# Designing a nanobody against DNA polymerase III subunit delta

This site asks a binder to cover the leucines, alanines and other nonpolar side chains of a largely helical surface while accommodating the acidic and basic residues around them. The target is DNA polymerase III subunit delta from Rhodobacterales, possibly a single domain of it, and the binder is a nanobody. All structures and binding outcomes here come from prediction, and none has been measured.

Target sequence: MLDILTYIAGIDRPKLLVKAARIGADTYHRDRHLPRLLRSAGAPKSALSLLKLAEIEADLNTQRVAKDATYSVTRHVAVLSAIVGEARLMQAAARE

Starting nanobody: EVQLVESGGGLVQAGGSLRLSCVASGITVSKSILAWYRQPPGNERDWVATIIGGLIYYADSVKGRFTVSRDNAKNTLYLQMNSLEPEDTATYYCWDPHKKIWGQGTLVTVSS

Predicted complex (target, then binder):
Amino acid sequence: MLDILTYIAGIDRPKLLVKAARIGADTYHRDRHLPRLLRSAGAPKSALSLLKLAEIEADLNTQRVAKDATYSVTRHVAVLSAIVGEARLMQAAARE
Amino acid sequence: EVQLVESGGGLVQAGGSLRLSCVASGITVSKSILAWYRQPPGNERDWVATIIGGLIYYADSVKGRFTVSRDNAKNTLYLQMNSLEPEDTATYYCWDPHKKIWGQGTLVTVSS
């Protein structure tokens, strides 16, 4: 059973942000998007990528709550979309 | 306050087994991304396994020998380690990347 929706609900993010992330996940392409998000040369395995994305997402949320001038809603949506996308890939692989 | 507490480490002969526990408070294990890492003596922490919801992924070096499970009633994450080898000697940690919290670690020593 995939619990990615349970994870998203547990992190208590604004509904509009979550909705945008779910939509963004439909167009998520890991080879294209993930290196930029992680600032890495390649795309790590999904399990490692999820760990790194979760750390980045937590930092972005702290910036959002603090109204930090460096906060980017576009980056926050992209990171959340990647979390959903990577979890979907892990779930698909487990079903095979 | 979020806290992760590992236990179950010890000395074991090669080929043996141990079960590690990570008891969580301040977070709900079933609703979290959690990972096991290990730090061999004199080396950096290495990823061992990740659990997210019902999905579990392992590093290639431990696949088939290590199993992650959880007990939601006890809010506890487990690492069952079988067929242990001397290279598995390390301090084992659980990690919550969202809260950026490590446990204190539990030492596993595997003798020849």

Numbering is sequential along each chain and follows no antibody scheme. Every change is in the nanobody, and each mutant is built on and compared with the running best, initially the starting design.

## Mutant 1

Leucine goes in place of CDR2's Tyr57, which packs against target Ala47 and Met90 and hydrogen-bonds to the Met90 backbone. The change is predicted to impair binding and is dropped. No reliable pose emerges, so the cause is unclear; branched leucine may fit this spot poorly.

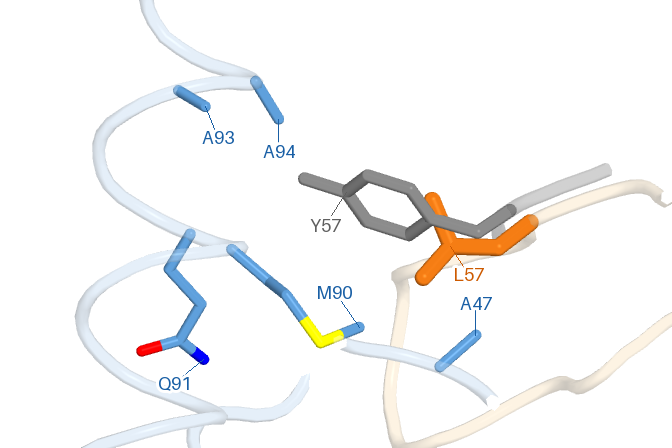
Leucine in place of Tyr57 near target Ala47 and Met90, with the old side chain gray, the new one orange and target residues blue. The close-ups each come from a single predicted structure, whose polar contacts are dashed; a bond that most other predictions lack is treated as absent in the text.

## Mutant 2

This mutant has methionine in place of Gly54, a CDR2 residue that grazes target Asp3. Predicted binding is about the same, and the running best stands. Methionine reaches target Met1 while binder Ile52 loses target Leu50, so gain and loss may cancel.

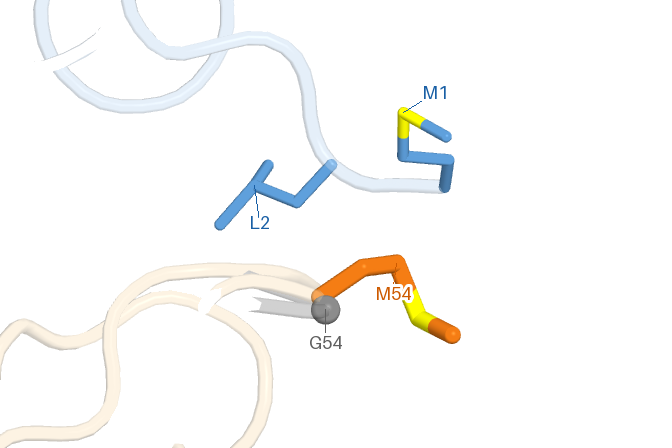
Methionine in place of Gly54, beside target Met1 and Leu2.

## Mutant 3

Proline goes in place of Ala35, leucine in place of Tyr57 and arginine in place of Lys100. The old residues respectively touch target Leu51, pack on target Ala47 and Met90, and form a salt bridge with target Asp59. The predicted effect is strongly negative, and all are discarded. The complex cannot be placed with confidence. Leu57 is already unfavorable alone, and proline may also disturb the strand at position 35.

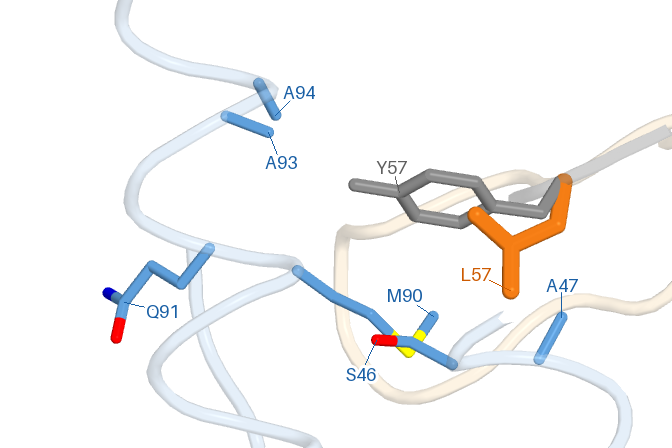
Leucine in place of Tyr57 near target Ala47 and Met90, with the mutant overlaid on the earlier pose.

## Mutant 4

Leucine goes in place of CDR1's Ile33, which rests on target Tyr7. The modelled interface improves greatly, making this the running best. Leu33 keeps Tyr7 and adds target Leu50 and Leu51, probably because branching farther from the backbone lets it reach that nonpolar patch. Binder Ile52 shifts from Leu50 to Tyr7, and binder His98 trades its hydrogen bond with target Arg13 for one with Tyr7.

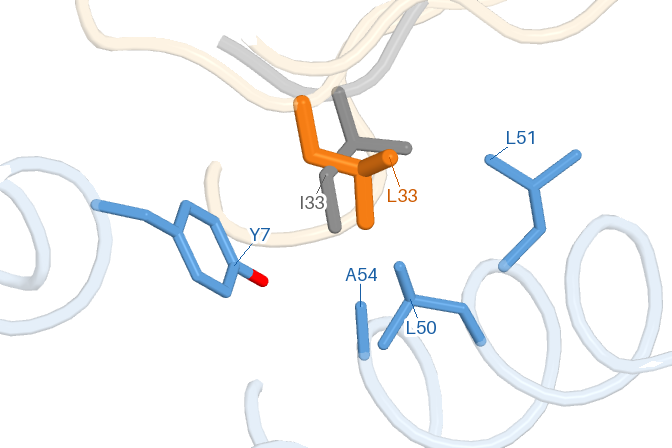
Leucine in place of Ile33, among target Tyr7, Leu50 and Leu51.

## Mutant 5

CDR2 takes leucine in place of Ile52, aspartate in place of Gly54 and glycine in place of Leu55. Ile52 packs on target Leu2 and Tyr7, Gly54 skims target Met1 and Leu2, and Leu55 lies against target Leu2, Met90 and Gln91. Expected affinity hardly moves, so nothing is kept. Leu52 holds the same partners, Asp54 grazes Met1, Gly55 has no steady contact, and binder Tyr57 gains target Ala94. The Leu55 side chain appears dispensable here.

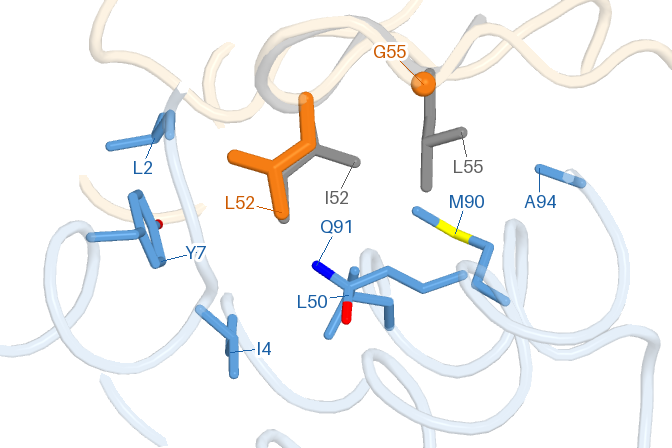
Leucine in place of Ile52 and glycine in place of Leu55, near target Leu2, Tyr7, Met90 and Gln91.

## Mutant 6

Isoleucine returns in place of Leu33, with phenylalanine in place of Ile52 and arginine in place of His98. Leu33 covers target Tyr7, Leu50 and Leu51, and Ile52 touches target Leu2 and Tyr7. His98, in CDR3, hydrogen-bonds to target Tyr7 and Glu57 and packs on target Ile11 and Ala54. The set is expected to reduce affinity and is dropped. Phe52 meets target Ile4, Tyr7 and Leu50, but Ile33 retains only Tyr7 and Arg98 lacks the hydrogen bonds. Undoing the leucine plausibly explains part of the loss.

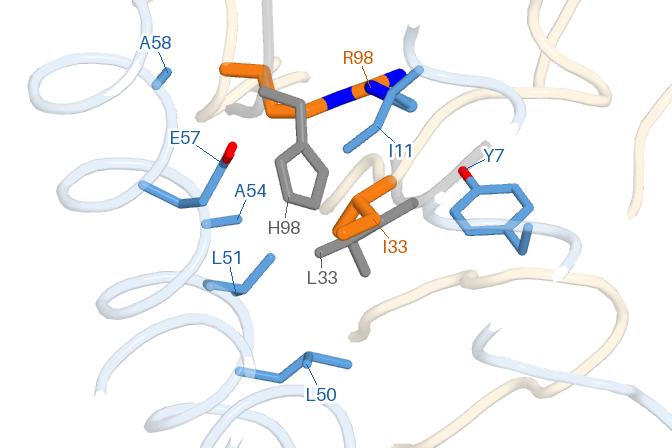
Arginine in place of His98 and isoleucine in place of Leu33, near target Tyr7, Ile11, Leu50 and Leu51.

## Mutant 7

Serine goes in place of CDR2's Thr50, which sits against target Ala47 and Leu51. The modelled interface deteriorates, so threonine stays. Serine only brushes those residues, suggesting that threonine's methyl group supplies useful packing.

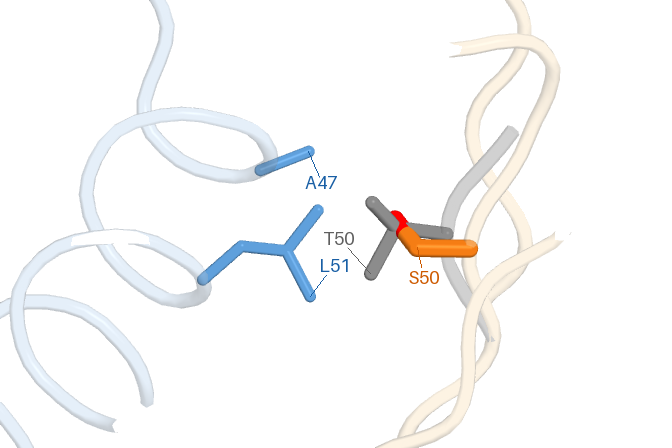
Serine in place of Thr50, beside target Ala47 and Leu51.

## Mutant 8

The changes are tryptophan in place of Ala35, glutamine in place of His98 and arginine in place of Lys100. Ala35 touches target Leu51, His98 hydrogen-bonds to target Tyr7 and Glu57, and Lys100 pairs with target Asp59. Together they are predicted to impair binding severely, and none is retained. There is no dependable pose. Tryptophan may be too large to sit against Leu51, though its effect is not isolated.

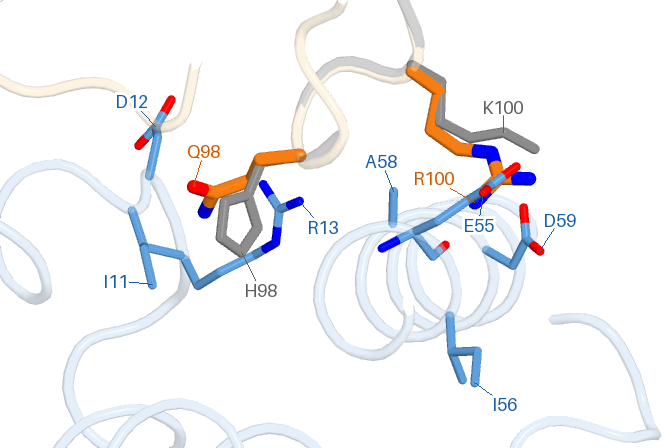
Glutamine in place of His98 and arginine in place of Lys100, near target Ile11, Arg13 and Asp59, overlaid on the earlier pose.

## Mutant 9

Aspartate goes in place of Gly54, which skims target Met1 and Leu2, and glycine in place of Tyr57, which packs on target Ala47 and Met90. The pair is expected to enhance affinity and becomes the running best. Asp54 has no steady partner and Gly57 makes only faint contact. Framework Trp47 gains target Lys45, while binder His98 loses target Tyr7 and Ala54. These contacts do not readily explain the gain; removing the ring may let the nanobody settle differently.

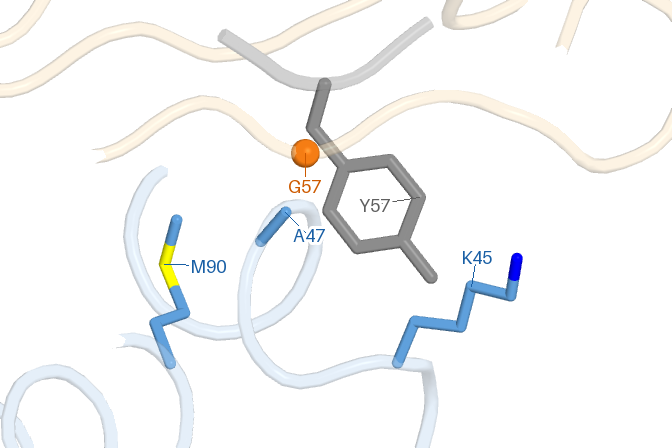
Glycine in place of Tyr57, near target Lys45, Ala47 and Met90.

## Mutant 10

This mutant carries leucine in place of Ile56, which grazes target Met90, and serine in place of Tyr58, whose backbone hydrogen-bonds to target Lys45. The predicted effect is neutral, and neither is adopted. Both contacts persist, probably because one is marginal and the other needs no particular side chain.

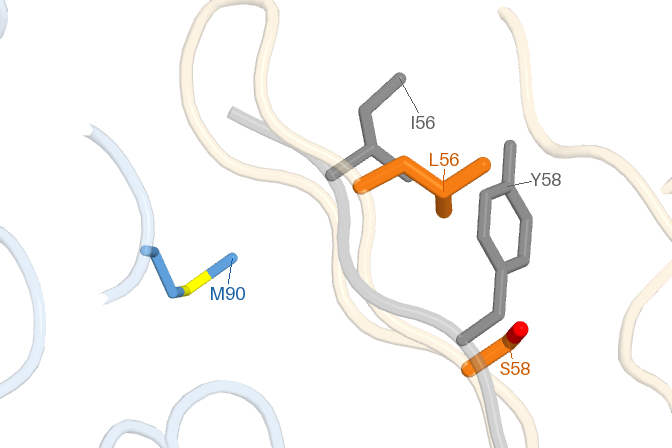
Serine in place of Tyr58 and leucine in place of Ile56, with target Met90.

## Mutant 11

Methionine goes in place of Leu55, tyrosine in place of Gly57 and asparagine in place of Pro97. Leu55 packs on target Met90 and Gln91, Gly57 brushes target Ala47 and Met90, and CDR3's Pro97 lies on target Leu51, Ala54 and Glu55. The modelled interface deteriorates sharply, and the set is dropped. No trustworthy pose results. Losing proline's rigid, nonpolar ring is one possible cause.

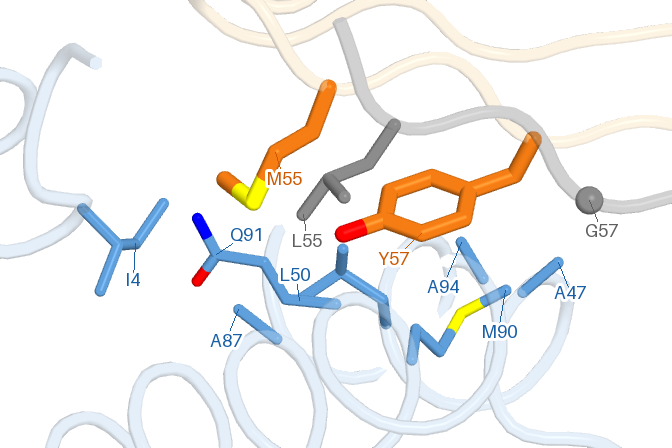
Methionine in place of Leu55 and tyrosine in place of Gly57, near target Ala47, Met90 and Gln91.

## Mutant 12

Tyrosine goes in place of CDR1's Lys31, which has only glancing contact with target Tyr7. Predicted binding is essentially unchanged, so lysine stays. The new ring also just grazes Tyr7, suggesting a peripheral position.

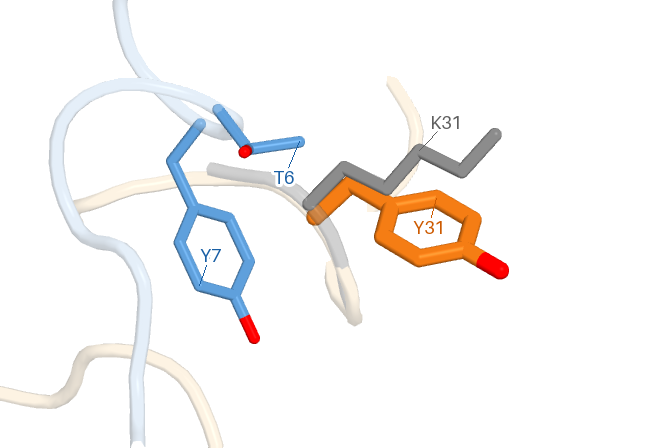
Tyrosine in place of Lys31, near target Thr6 and Tyr7.

## Mutant 13

The changes are phenylalanine in place of Ile52, glycine in place of Leu55 and asparagine in place of His98. The old residues pack respectively on target Tyr7, on target Met90 and Gln91, and on target Ile11. The combination is predicted to improve binding and becomes the running best. Phe52 spreads across target Leu2, Asp3, Ile4, Tyr7 and Gln91, Gly55 makes only light contact, Asn98 keeps Ile11, and binder Thr50 gains Met90. The ring may use room that Leu55 vacates, but no single change can be credited.

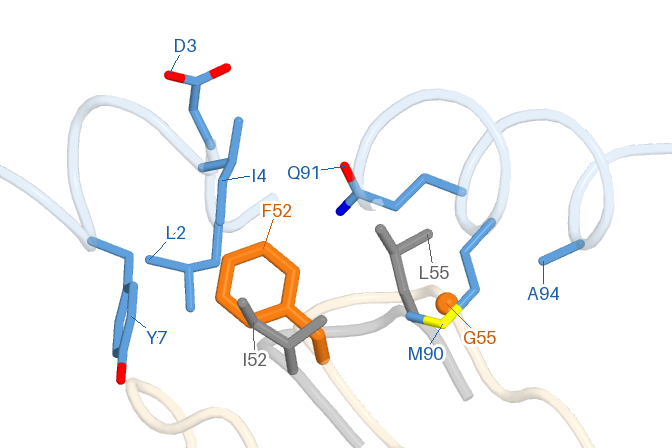
Phenylalanine in place of Ile52 and glycine in place of Leu55, near target Leu2, Ile4, Tyr7 and Gln91.

## Mutant 14

Lysine goes in place of Asp54, which now rests on target Met1. Expected affinity stays level, and aspartate remains. Lysine touches the same residue, so charge seems to matter little here.

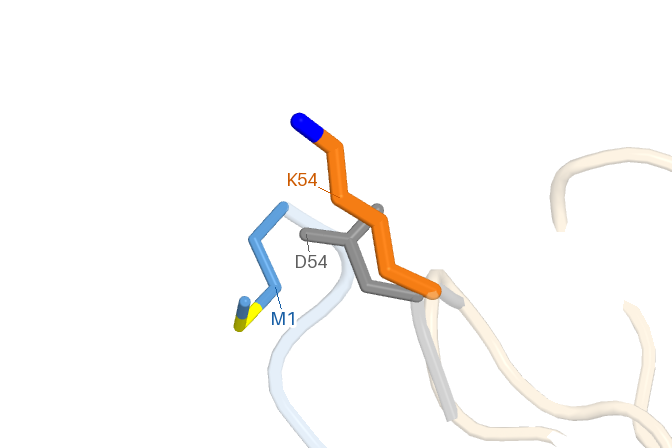
Lysine in place of Asp54, beside target Met1.

## Mutant 15

Tyrosine goes in place of Thr50, valine in place of Gly53 and valine in place of Pro97. Thr50 packs on target Ala47, Leu51 and Met90 and hydrogen-bonds to the Ala47 backbone. Gly53 skims target Leu2 and Gln91, and Pro97 covers target Leu51, Ala54 and Glu55. The predicted effect is heavily negative, and the running best stands. Tyr50 loses Met90 and Val53 meets target Asp3, while binder Leu33, Ala35 and Val97 all lose Leu51. Added bulk may pry the nonpolar core apart, which new hydrogen bonds to target Glu55 and Arg13 apparently cannot offset.

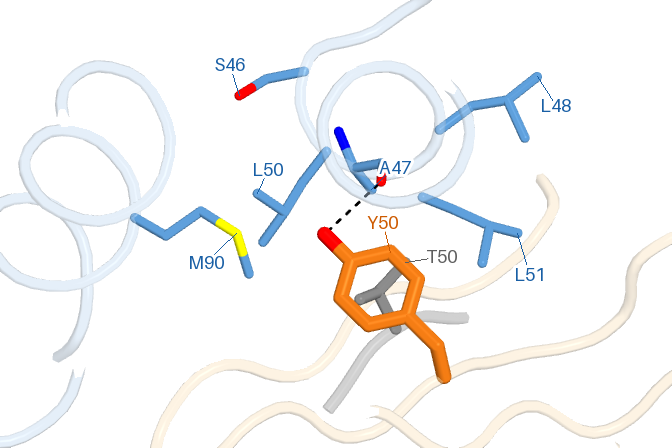
Tyrosine in place of Thr50, near target Ala47, Leu51 and Met90.

## Mutant 16

Arginine goes in place of Asn98, which touches target Ile11. This is expected to reduce affinity and is not kept. Arginine adds packing on target Tyr7 but brings its positive charge close to target Arg13, so repulsion is a likely cause.

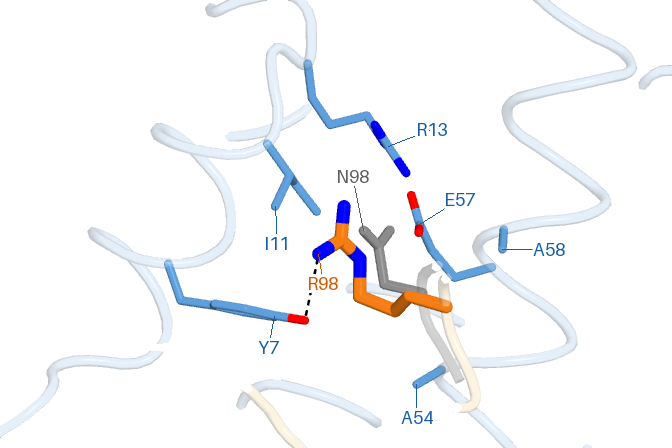
Arginine in place of Asn98, near target Tyr7, Ile11 and Arg13.

## Mutant 17

This mutant has methionine in place of Phe52, alanine in place of Pro97 and arginine in place of Lys100. Phe52 spans target Leu2, Asp3, Ile4, Tyr7 and Gln91, Pro97 covers target Leu51, Ala54 and Glu55, and Lys100 pairs with target Asp59. The modelled interface deteriorates markedly, and all are discarded. Arg100 preserves the salt bridge, but Met52 keeps only Ile4 and Tyr7, Ala97 scarcely reaches the helix, and binder Trp95 loses Glu55. Thinner packing probably accounts for the decline.

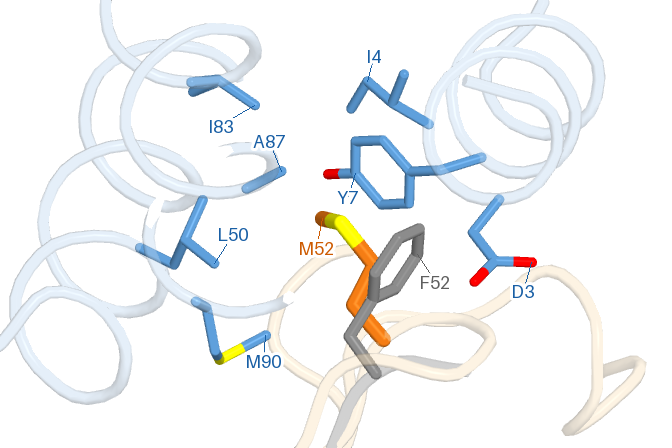
Methionine in place of Phe52, near target Asp3, Ile4 and Tyr7.

## Mutant 18

Glutamate goes in place of Leu33, alanine in place of Leu34 and proline in place of Thr50. Leu33 packs on target Leu50 and Leu51, Leu34 grazes Leu51, and Thr50 contacts target Ala47, Leu51 and Met90. The changes are predicted to impair binding greatly and are dropped. No convincing pose is found. A charge against the leucines would be costly, and the other changes may disturb the nanobody's fold.

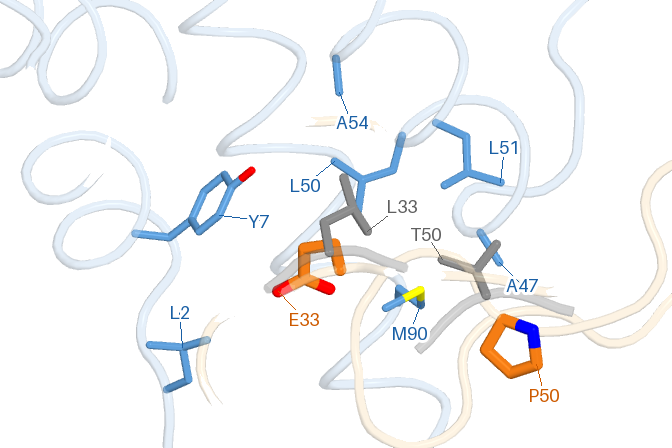
Glutamate in place of Leu33 and proline in place of Thr50, near target Ala47, Leu50 and Leu51, overlaid on the earlier pose.

## Mutant 19

Serine goes in place of Lys31, which skims target Leu2 and Tyr7, and phenylalanine in place of Gly53, which skims target Leu2 and Gln91. The predicted effect is negative, so neither is kept. Ser31 grazes Tyr7 and Phe53 packs on it, but binder Phe52 gives up target Leu2, Asp3 and Gln91 while gaining Ala87. The new ring may displace its neighbor.

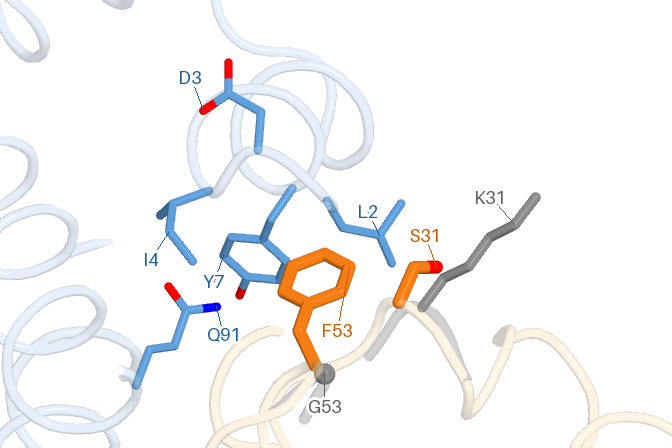
Phenylalanine in place of Gly53 and serine in place of Lys31, near target Leu2, Tyr7 and Gln91.

## The best design

Mutant 13 is the best overall, with a confidently modelled interface and far better predicted binding than the start. It carries Leu33 from mutant 4, Asp54 and Gly57 from mutant 9, and its own Phe52, Gly55 and Asn98.

Final nanobody: EVQLVESGGGLVQAGGSLRLSCVASGITVSKSLLAWYRQPPGNERDWVATIFGDGIGYADSVKGRFTVSRDNAKNTLYLQMNSLEPEDTATYYCWDPNKKIWGQGTLVTVSS

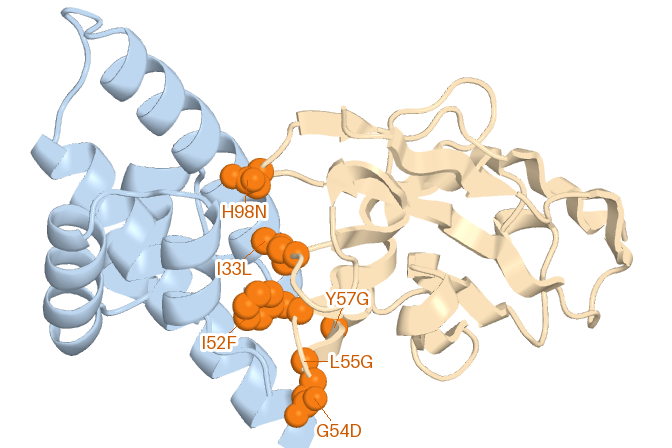
The final complex, with the target pale blue, the nanobody pale orange and side chains that differ from the start as orange spheres.

## What this target wants

The predictions favor close nonpolar packing around target Ala47, Leu50 and Leu51. Binder Leu33 and Thr50 have the clearest support, each from a single change. Small Ala35, Pro97 and the aromatic framework residues Tyr37 and Trp47 complete this core, although their contributions are not isolated.

In CDR2, the favored arrangement is phenylalanine at 52, against the target's N-terminal residues and Tyr7, with glycines at 53, 55 and 57. Position 54 tolerates varied side chains. At the rim, the best model has neutral Asn98 against target Ile11, and salt bridges from binder Asp60 to target Lys45 and from binder Lys100 to target Asp59.

The predictions argue against arginine at 98 near target Arg13, serine at 50 and leucine at 57. On the weaker evidence of combined changes, they also disfavor bulk at 35, 50 or 53, proline at 35 or 50, a charge at 33, and replacing Pro97.